# An antibody Fv against a betaproteobacterial antibiotic biosynthesis monooxygenase

Target sequence: MTVVTSVKVKPGKFDEYMAYLAGPYRELMEASKKAGNIVGYSVYSTRPRTPNEADLYLTTTYANMAAFDGMEDREAPLMNKVFGSRKQSMQKSADRESMREVIGSELVRELILK

Starting Fv, with its heavy chain (HC) and light chain (LC) each numbered sequentially: VH: QVQLVQSGAEVKKPGSSVKVSCKASGYSFIFYDMHWVRQAPGQGLEWMGWIYFLSGNTQYNEKFKGRVTITADKSTSTAYMELSSLRSEDTAVYYCARLHQISDYWGQGTTVTVSS VL: DIQMTQSPSSLSASVGDRVTITCKASQNIDDYLAWYQQKPGKAPKSLISSASTLQSGVPSRFSGSGSGTDFTLTISSLQPEDFATYFCQQADSSVYTFGQGTKVEIK

Predicted complex (target, then binder):
Amino acid sequence: MTVVTSVKVKPGKFDEYMAYLAGPYRELMEASKKAGNIVGYSVYSTRPRTPNEADLYLTTTYANMAAFDGMEDREAPLMNKVFGSRKQSMQKSADRESMREVIGSELVRELILK
Amino acid sequence: QVQLVQSGAEVKKPGSSVKVSCKASGYSFIFYDMHWVRQAPGQGLEWMGWIYFLSGNTQYNEKFKGRVTITADKSTSTAYMELSSLRSEDTAVYYCARLHQISDYWGQGTTVTVSS
Amino acid sequence: DIQMTQSPSSLSASVGDRVTITCKASQNIDDYLAWYQQKPGKAPKSLISSASTLQSGVPSRFSGSGSGTDFTLTISSLQPEDFATYFCQQADSSVYTFGQGTKVEIK
């Protein structure tokens, strides 16, 4: 089961957001994969046709519905630890919001065609 | 590969200042803190402070607050620690480090000797 | 500041022994605790993060446990290369603190 997060990058923030994805985001995703919380993750660029279409899709794949349920409780401790101390992580979360907007989040499932 | 490479050893007189550099490579450094930690001969580790590359925000160990200045140059991915009004008890190995609970990296250390 | 107290200050043990080092925080730090190994003349090396998470490349004989204020590093079967000083460190606060260290000597 895969969560697809649609992201719009704020004007002038693309290079900065790419650096975030290559640093803390990747570190978090790799730690989550090592812990067995996720099966995998990917980042896709798009070619948007209108101003409101996403610039990026961020995907996270879970083994089953049980792995998806309770994911926030499992991921929050890892997220806090990627940003240094517990106290610093709250301040650094705002940096992400200054770079991009989440415009959609969808849970998708592969259909087997016959 | 993450690397933290520090400037070379220094010999200083009491009352002078020292500035140690730490160049980061192999990661997206602007979203991470850089820490400075020192170790006097035969002693434990003593945290001096950190700088957050993105904002330039710092936090210092109160013991050093009047004497230590930590700065960063984003264009060269380099952090600096300057310790002023040096005393003989400041003789130590000075480390830069990226300290995160998931993964930590340390520089090779810079020996600073304060002697008359 | 959050004080970190290690026990013992030093110990001697034989190859194959089970070694236990404790670290006590002056206040609750949940699991925001790391363990480091340092050999003479070298920078510290991270062993354990988040109280119990083994770092990449660290032998499985090392383990960490604890939460809140009391933490333990265990070496299940001491090896000759484990002769070193071990430090705990908290990252609950934005002001980081280290324990005073525990020197492990091989008999």

Every structure and outcome here comes from computer prediction, and none from an experiment.

## The HC loops against the target's helices

Round 1 makes HC F31E and HC N57L, and computed binding goes down sharply from the starting design. HC F31, in CDR-H1, lies against target A19, Y20, P24 and M99, while HC N57, in CDR-H2, has no stable contact. The variant cannot be placed reliably on the target. A carboxylate on that largely nonpolar patch is the likely problem, though the two replacements are not separated.

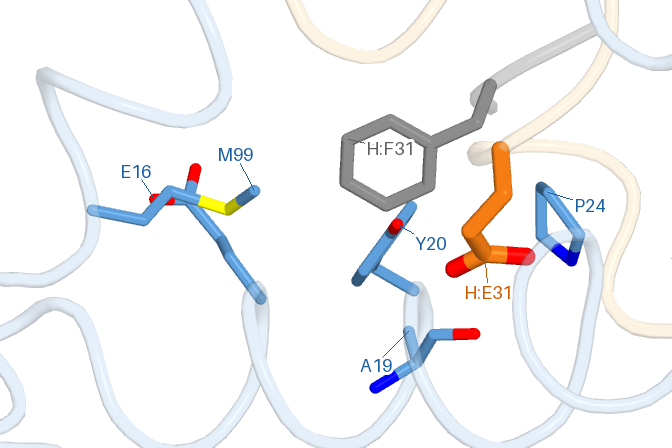
HC F31E with target E16, A19, Y20, P24 and M99; in the close-ups the old side chain is gray, the new one orange and the target blue. The close-ups each come from a single predicted structure, whose polar contacts are dashed; the text goes by what most predictions agree on, which may be fewer bonds.

Round 2 tries HC H100N in CDR-H3. Predicted binding is greatly improved, and this becomes the current lead. The histidine rests on target V82 and F83 and hydrogen-bonds to the V82 backbone. Asparagine gives up F83, keeps its hold on V82 and adds a hydrogen bond to target E27. Next door, HC Q101 gains a backbone hydrogen bond with target K81. The compact amide probably bridges E27 and V82 while letting the loop settle.

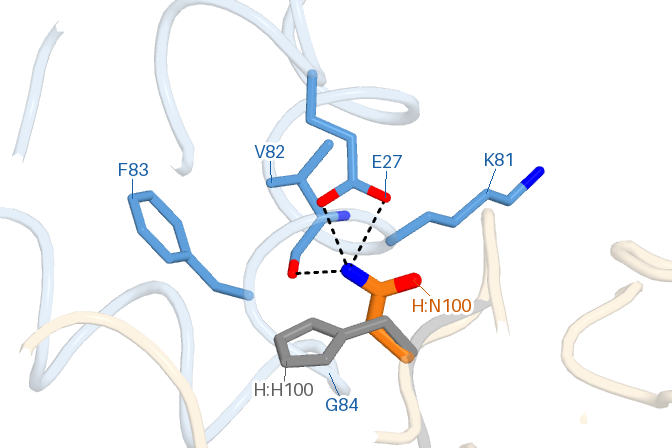
HC H100N with target E27, K81, V82, F83 and G84.

With HC Y52R and LC D31S in round 3, predicted binding is heavily reduced. In the current lead, HC Y52 of CDR-H2 lies along target K92 and hydrogen-bonds to D95, and LC D31 of CDR-L1 forms a salt bridge with target K81. No trustworthy pose emerges for the variant. Arginine might be repelled by K92, and serine cannot pair charges with K81, so either could be responsible.

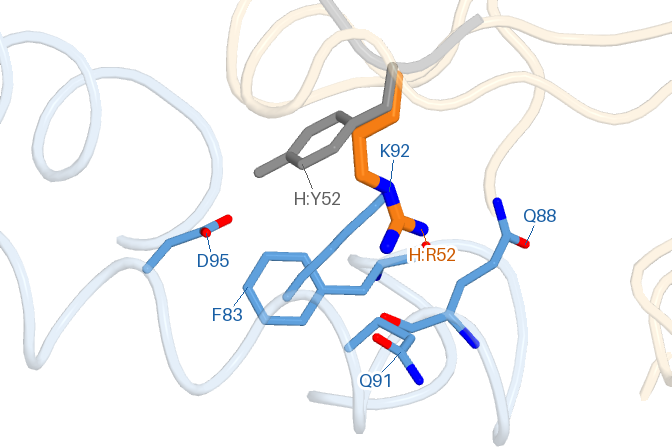
HC Y52R, laid onto the earlier design's pose, with target F83, Q88, Q91, K92 and D95.

## CDR-H2 beside target E16, K92 and D95

Round 4 combines HC L54I with HC S103G, and computed binding falls a long way. At HC 54, in CDR-H2, leucine touches target D95 and isoleucine touches E16 instead, neither complementing the charge. Glycine removes the hydrogen bond from HC S103, in CDR-H3, to target E27, a plausible cost. The LC L54 backbone also loses its hydrogen bond to target K34.

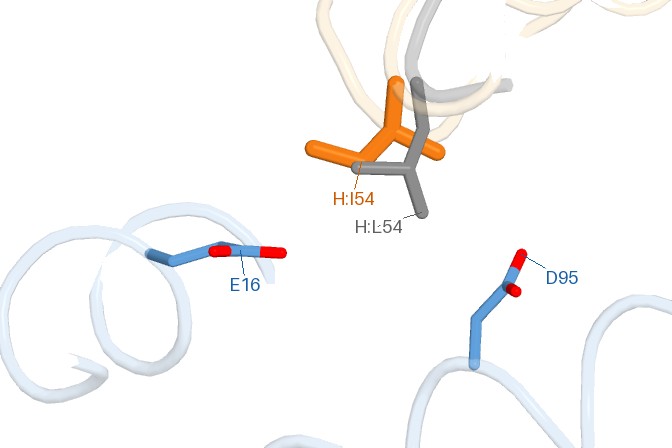
HC L54I with target E16 and D95.

HC L54M and HC Q101E follow in round 5, where predicted binding is again much reduced. Methionine also trades target D95 for E16. Glutamate at HC 101 keeps the packing and backbone hydrogen bond with target K81, but forms no salt bridge to it. The link from LC L54 to target K34 is lost here too. An unpaired charge may be costly, but the contacts hardly explain so large a drop.

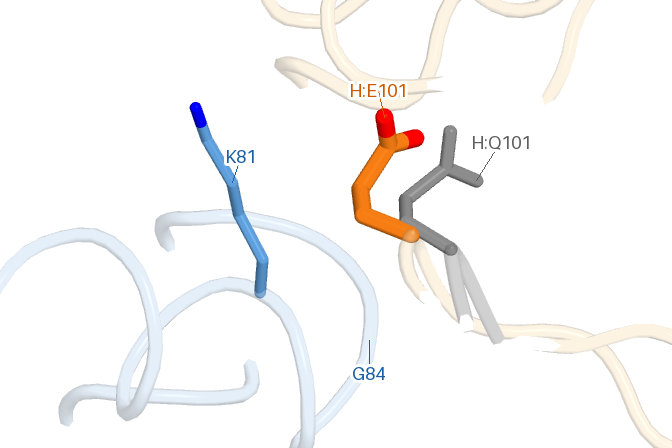
HC Q101E with target K81 and G84.

In round 6, HC Y52E and HC L54W send computed binding steeply down. Tryptophan spreads across target E16, D95 and M99. Glutamate still lies against target K92, but puts a negative charge near D95, where tyrosine offers a hydrogen bond. That repulsion may outweigh anything the larger ring adds.

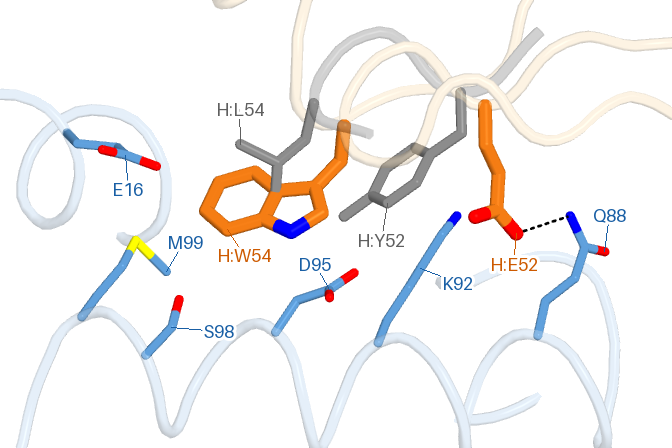
HC L54W and HC Y52E with target E16, Q88, K92, D95, S98 and M99.

Round 7 pairs HC Y52D with LC T53I, and predicted binding is reduced. The short aspartate only grazes target K92 and has no contact with D95. In CDR-L2, isoleucine gives up the threonine's faint contact with target K34, and the neighbouring LC L54 hydrogen bond goes as well. Losing the tyrosine's reach seems the larger change, though it is not tested alone.

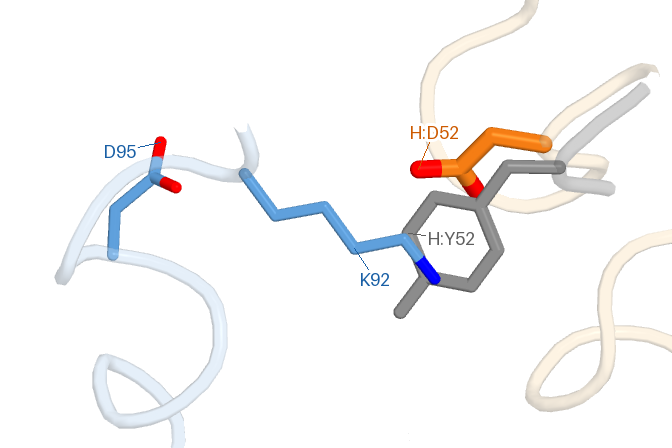
HC Y52D with target K92 and D95.

## Around target K81 and Q88

Computed binding in round 8, with LC S50M and LC A91S, goes far down. Methionine in CDR-L2 sits against target K81, as the serine does. In CDR-L3, alanine only brushes the target's G84–S85 loop, whereas the serine variant makes a backbone hydrogen bond with target R86. Apart from another loss of the LC L54 bond to target K34, little in the contacts accounts for the result.

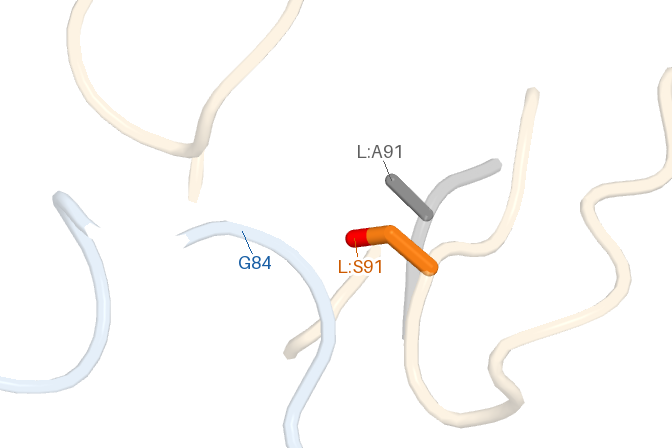
LC A91S with target G84.

Round 9 brings HC W50Q and HC S103R, and computed binding goes down. Glutamine in CDR-H2 replaces the tryptophan's packing against target Q88 with a hydrogen bond, while HC D33 loses its own bond to Q88. Arginine might look a natural partner for target E27, yet it scarcely makes contact. Serine's short reach apparently suits that spot better, and the missing ring may matter too.

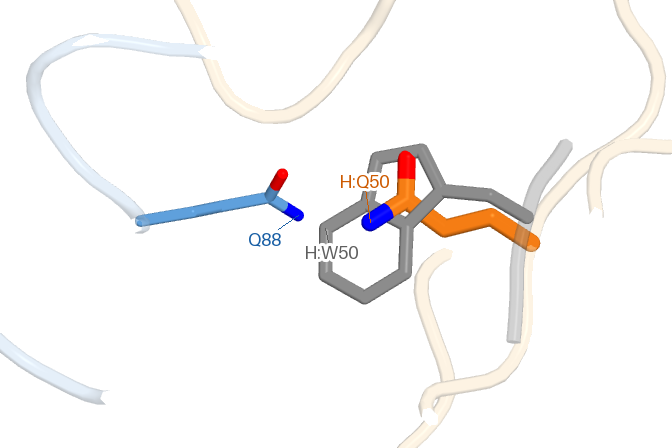
HC W50Q with target Q88.

## The HC around target E16 and E27

Round 10 introduces HC F31M and HC L54K. Predicted binding is improved, and both pass into the current lead. Methionine covers much the same surface as phenylalanine, touching target E16, A19, Y20 and P24, though not M99 in this model. Lysine forms salt bridges with both target E16 and D95, which leucine, isoleucine, methionine and tryptophan cannot do. Charge pairing is an attractive explanation, but the gain belongs to the two replacements together.

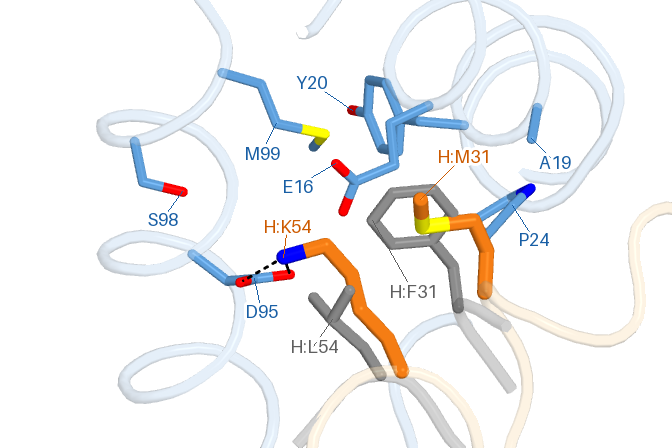
HC F31M and HC L54K with target E16, A19, Y20, P24, D95, S98 and M99.

HC N100R is the sole replacement in round 11, and predicted binding is strongly reduced. Arginine keeps the contacts with target V82 and turns the hydrogen bond to E27 into a salt bridge. Elsewhere, CDR-L3 gains backbone hydrogen bonds, but LC D30 loses its salt bridge to target R86 and LC Y32 its hydrogen bond to N80. The long side chain probably shifts how the Fv sits. With histidine also behind asparagine, size seems to matter more here than charge.

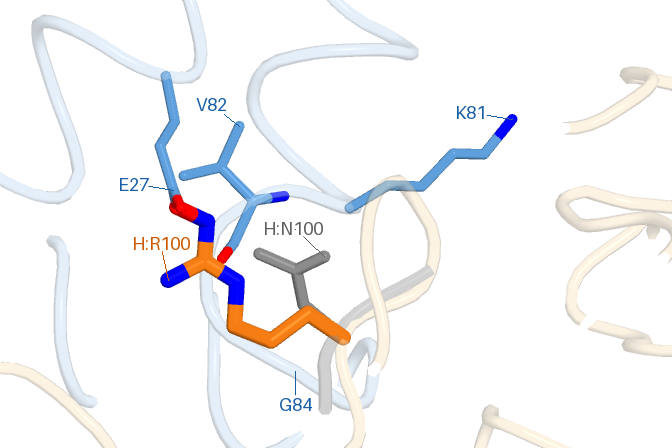
HC N100R with target E27, K81, V82 and G84.

For round 12 the replacements are HC Y52Q and HC S103Y, and computed binding drops sharply. Glutamine leaves target K92 and D95 and only skims Q91. Tyrosine at HC 103 leans on target E27 without the serine's hydrogen bond, and HC N100 loses its bond to E27 too. As with glycine and arginine at HC 103, weaker hydrogen bonding to E27 is a likely contributor, although each comes with a second replacement.

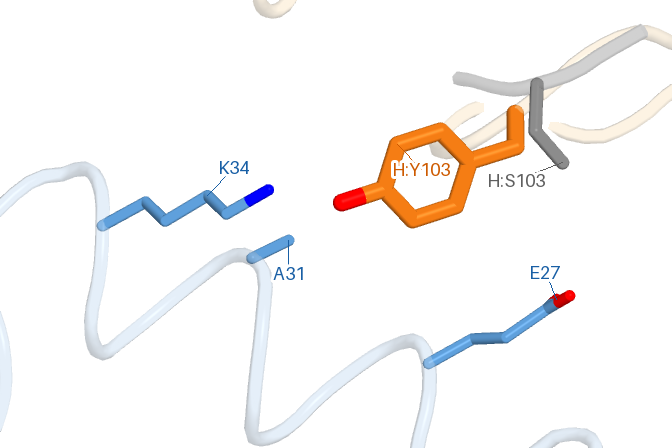
HC S103Y with target E27, A31 and K34.

## CDR-L3 and CDR-H1

Round 13 changes CDR-L3 with LC D92R and LC S94L, leaving predicted binding greatly reduced. The aspartate's salt bridge to target R86 gives way to two arginines close together. Leucine extends the serine's contact with target Q88 to K87 and Q91, while LC Y32 loses touch with target N80. Charge repulsion is the obvious suspect, but the leucine may share the blame.

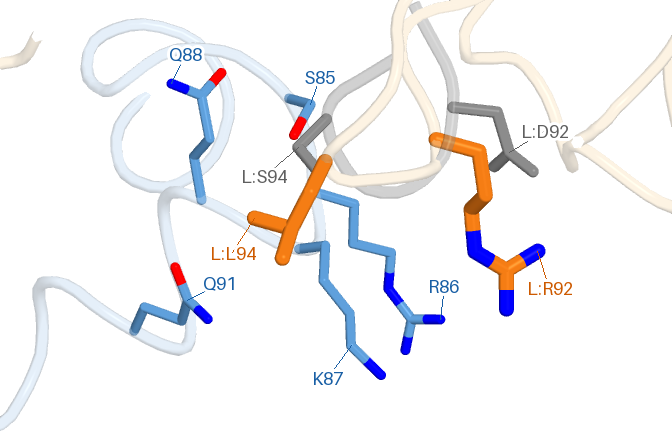
LC S94L and LC D92R with target S85, R86, K87, Q88 and Q91.

After HC I30V in round 14, predicted binding is essentially unchanged, and the current lead keeps its isoleucine. This CDR-H1 residue just reaches target A19, and the shorter valine makes no lasting contact. So marginal a touch appears to contribute little.

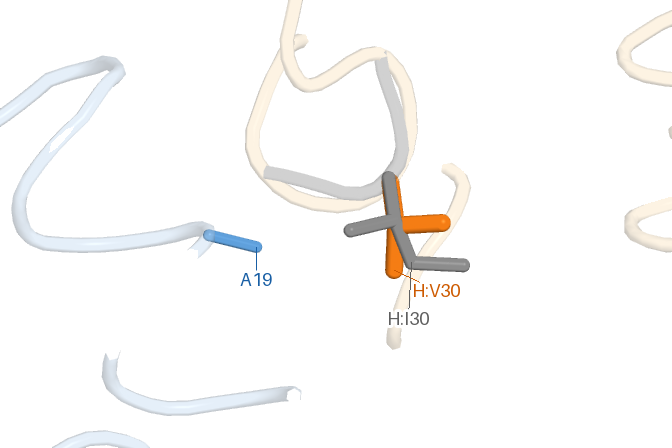
HC I30V with target A19.

Round 15 puts LC S50R alongside LC S94L, and computed binding goes down by a wide margin. Arginine lies against target K81 without the serine's hydrogen bond, bringing positive charges together. Leucine again covers target K87, Q88 and Q91, and LC D30 loses its salt bridge to target R86. Both variants carrying this leucine fare badly, so its extra packing on polar residues may be no asset, but both also add an arginine beside a basic residue.

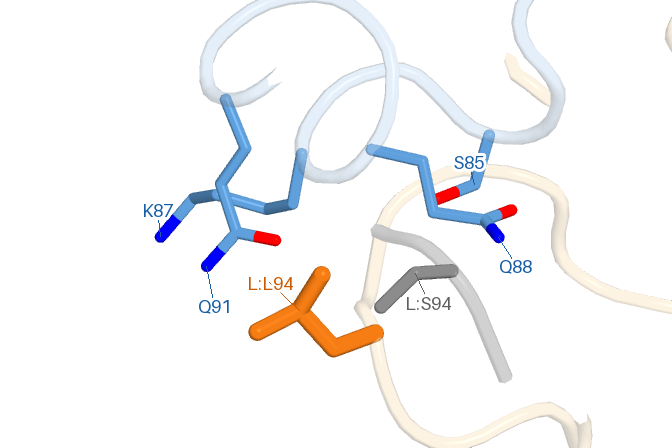
LC S94L with target S85, K87, Q88 and Q91.

With HC S28P and LC A91G in round 16, computed binding goes up, and both join the current lead. Serine in CDR-H1 touches target A19 and hydrogen-bonds to its backbone. Proline gives up that bond and sits against A19, A22 and G23, a helix face whose small residues suit a compact nonpolar ring. Glycine, like alanine, makes only glancing contact with the target loop at G84. Proline may stiffen CDR-H1 and glycine may ease the fit of CDR-L3, but their shares are unknown.

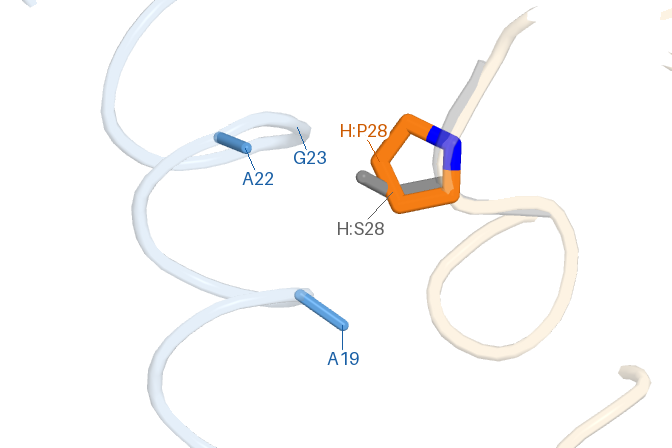
HC S28P with target A19, A22 and G23.

## The resulting Fv

The best design overall carries HC S28P, F31M, L54K and H100N with LC A91G. Its interface is confidently modelled, and its predicted binding is far better than that of the starting design.

Final sequence: VH: QVQLVQSGAEVKKPGSSVKVSCKASGYPFIMYDMHWVRQAPGQGLEWMGWIYFKSGNTQYNEKFKGRVTITADKSTSTAYMELSSLRSEDTAVYYCARLNQISDYWGQGTTVTVSS VL: DIQMTQSPSSLSASVGDRVTITCKASQNIDDYLAWYQQKPGKAPKSLISSASTLQSGVPSRFSGSGSGTDFTLTISSLQPEDFATYFCQQGDSSVYTFGQGTKVEIK

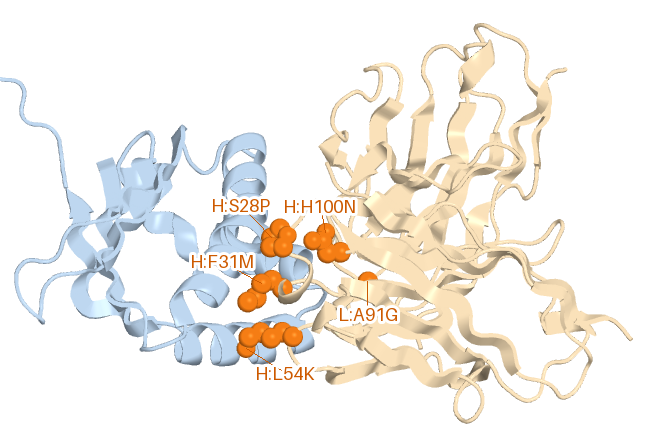
The whole final complex, with the target pale blue, the binder pale orange and side chains that differ from the start as orange spheres.

## What this target wants

The predictions favor small polar side chains around target E27. Asparagine at HC 100, linking E27 to the V82 backbone, has the clearest support because it is tested alone. Serine at HC 103 also bonds to E27, alongside HC Y32 and R98, while HC Q101 and I102 lie against target K81.

On the helix face from target A19 to P24, the models favor nonpolar residues, with proline at HC 28 and methionine at HC 31. In CDR-H2 they favor lysine at HC 54 between target E16 and D95, tyrosine at HC 52 against K92, and tryptophan at HC 50 against Q88, with HC D33 nearby pairing with K92.

The target's basic residues are best met by acids on the LC, with D31 facing target K81 and D30 and D92 facing R86. Small side chains are favored at LC 50, 91 and 94. Most of these preferences rest on paired replacements or on contacts never varied, so they are less certain.

The predictions argue against bulk at HC 100 and 103, an acid on the nonpolar patch under HC 31, loss of the ring at HC 52, and positive charges beside target K81 or R86. An added salt bridge or broader packing is not enough to raise computed binding if the surrounding contacts suffer.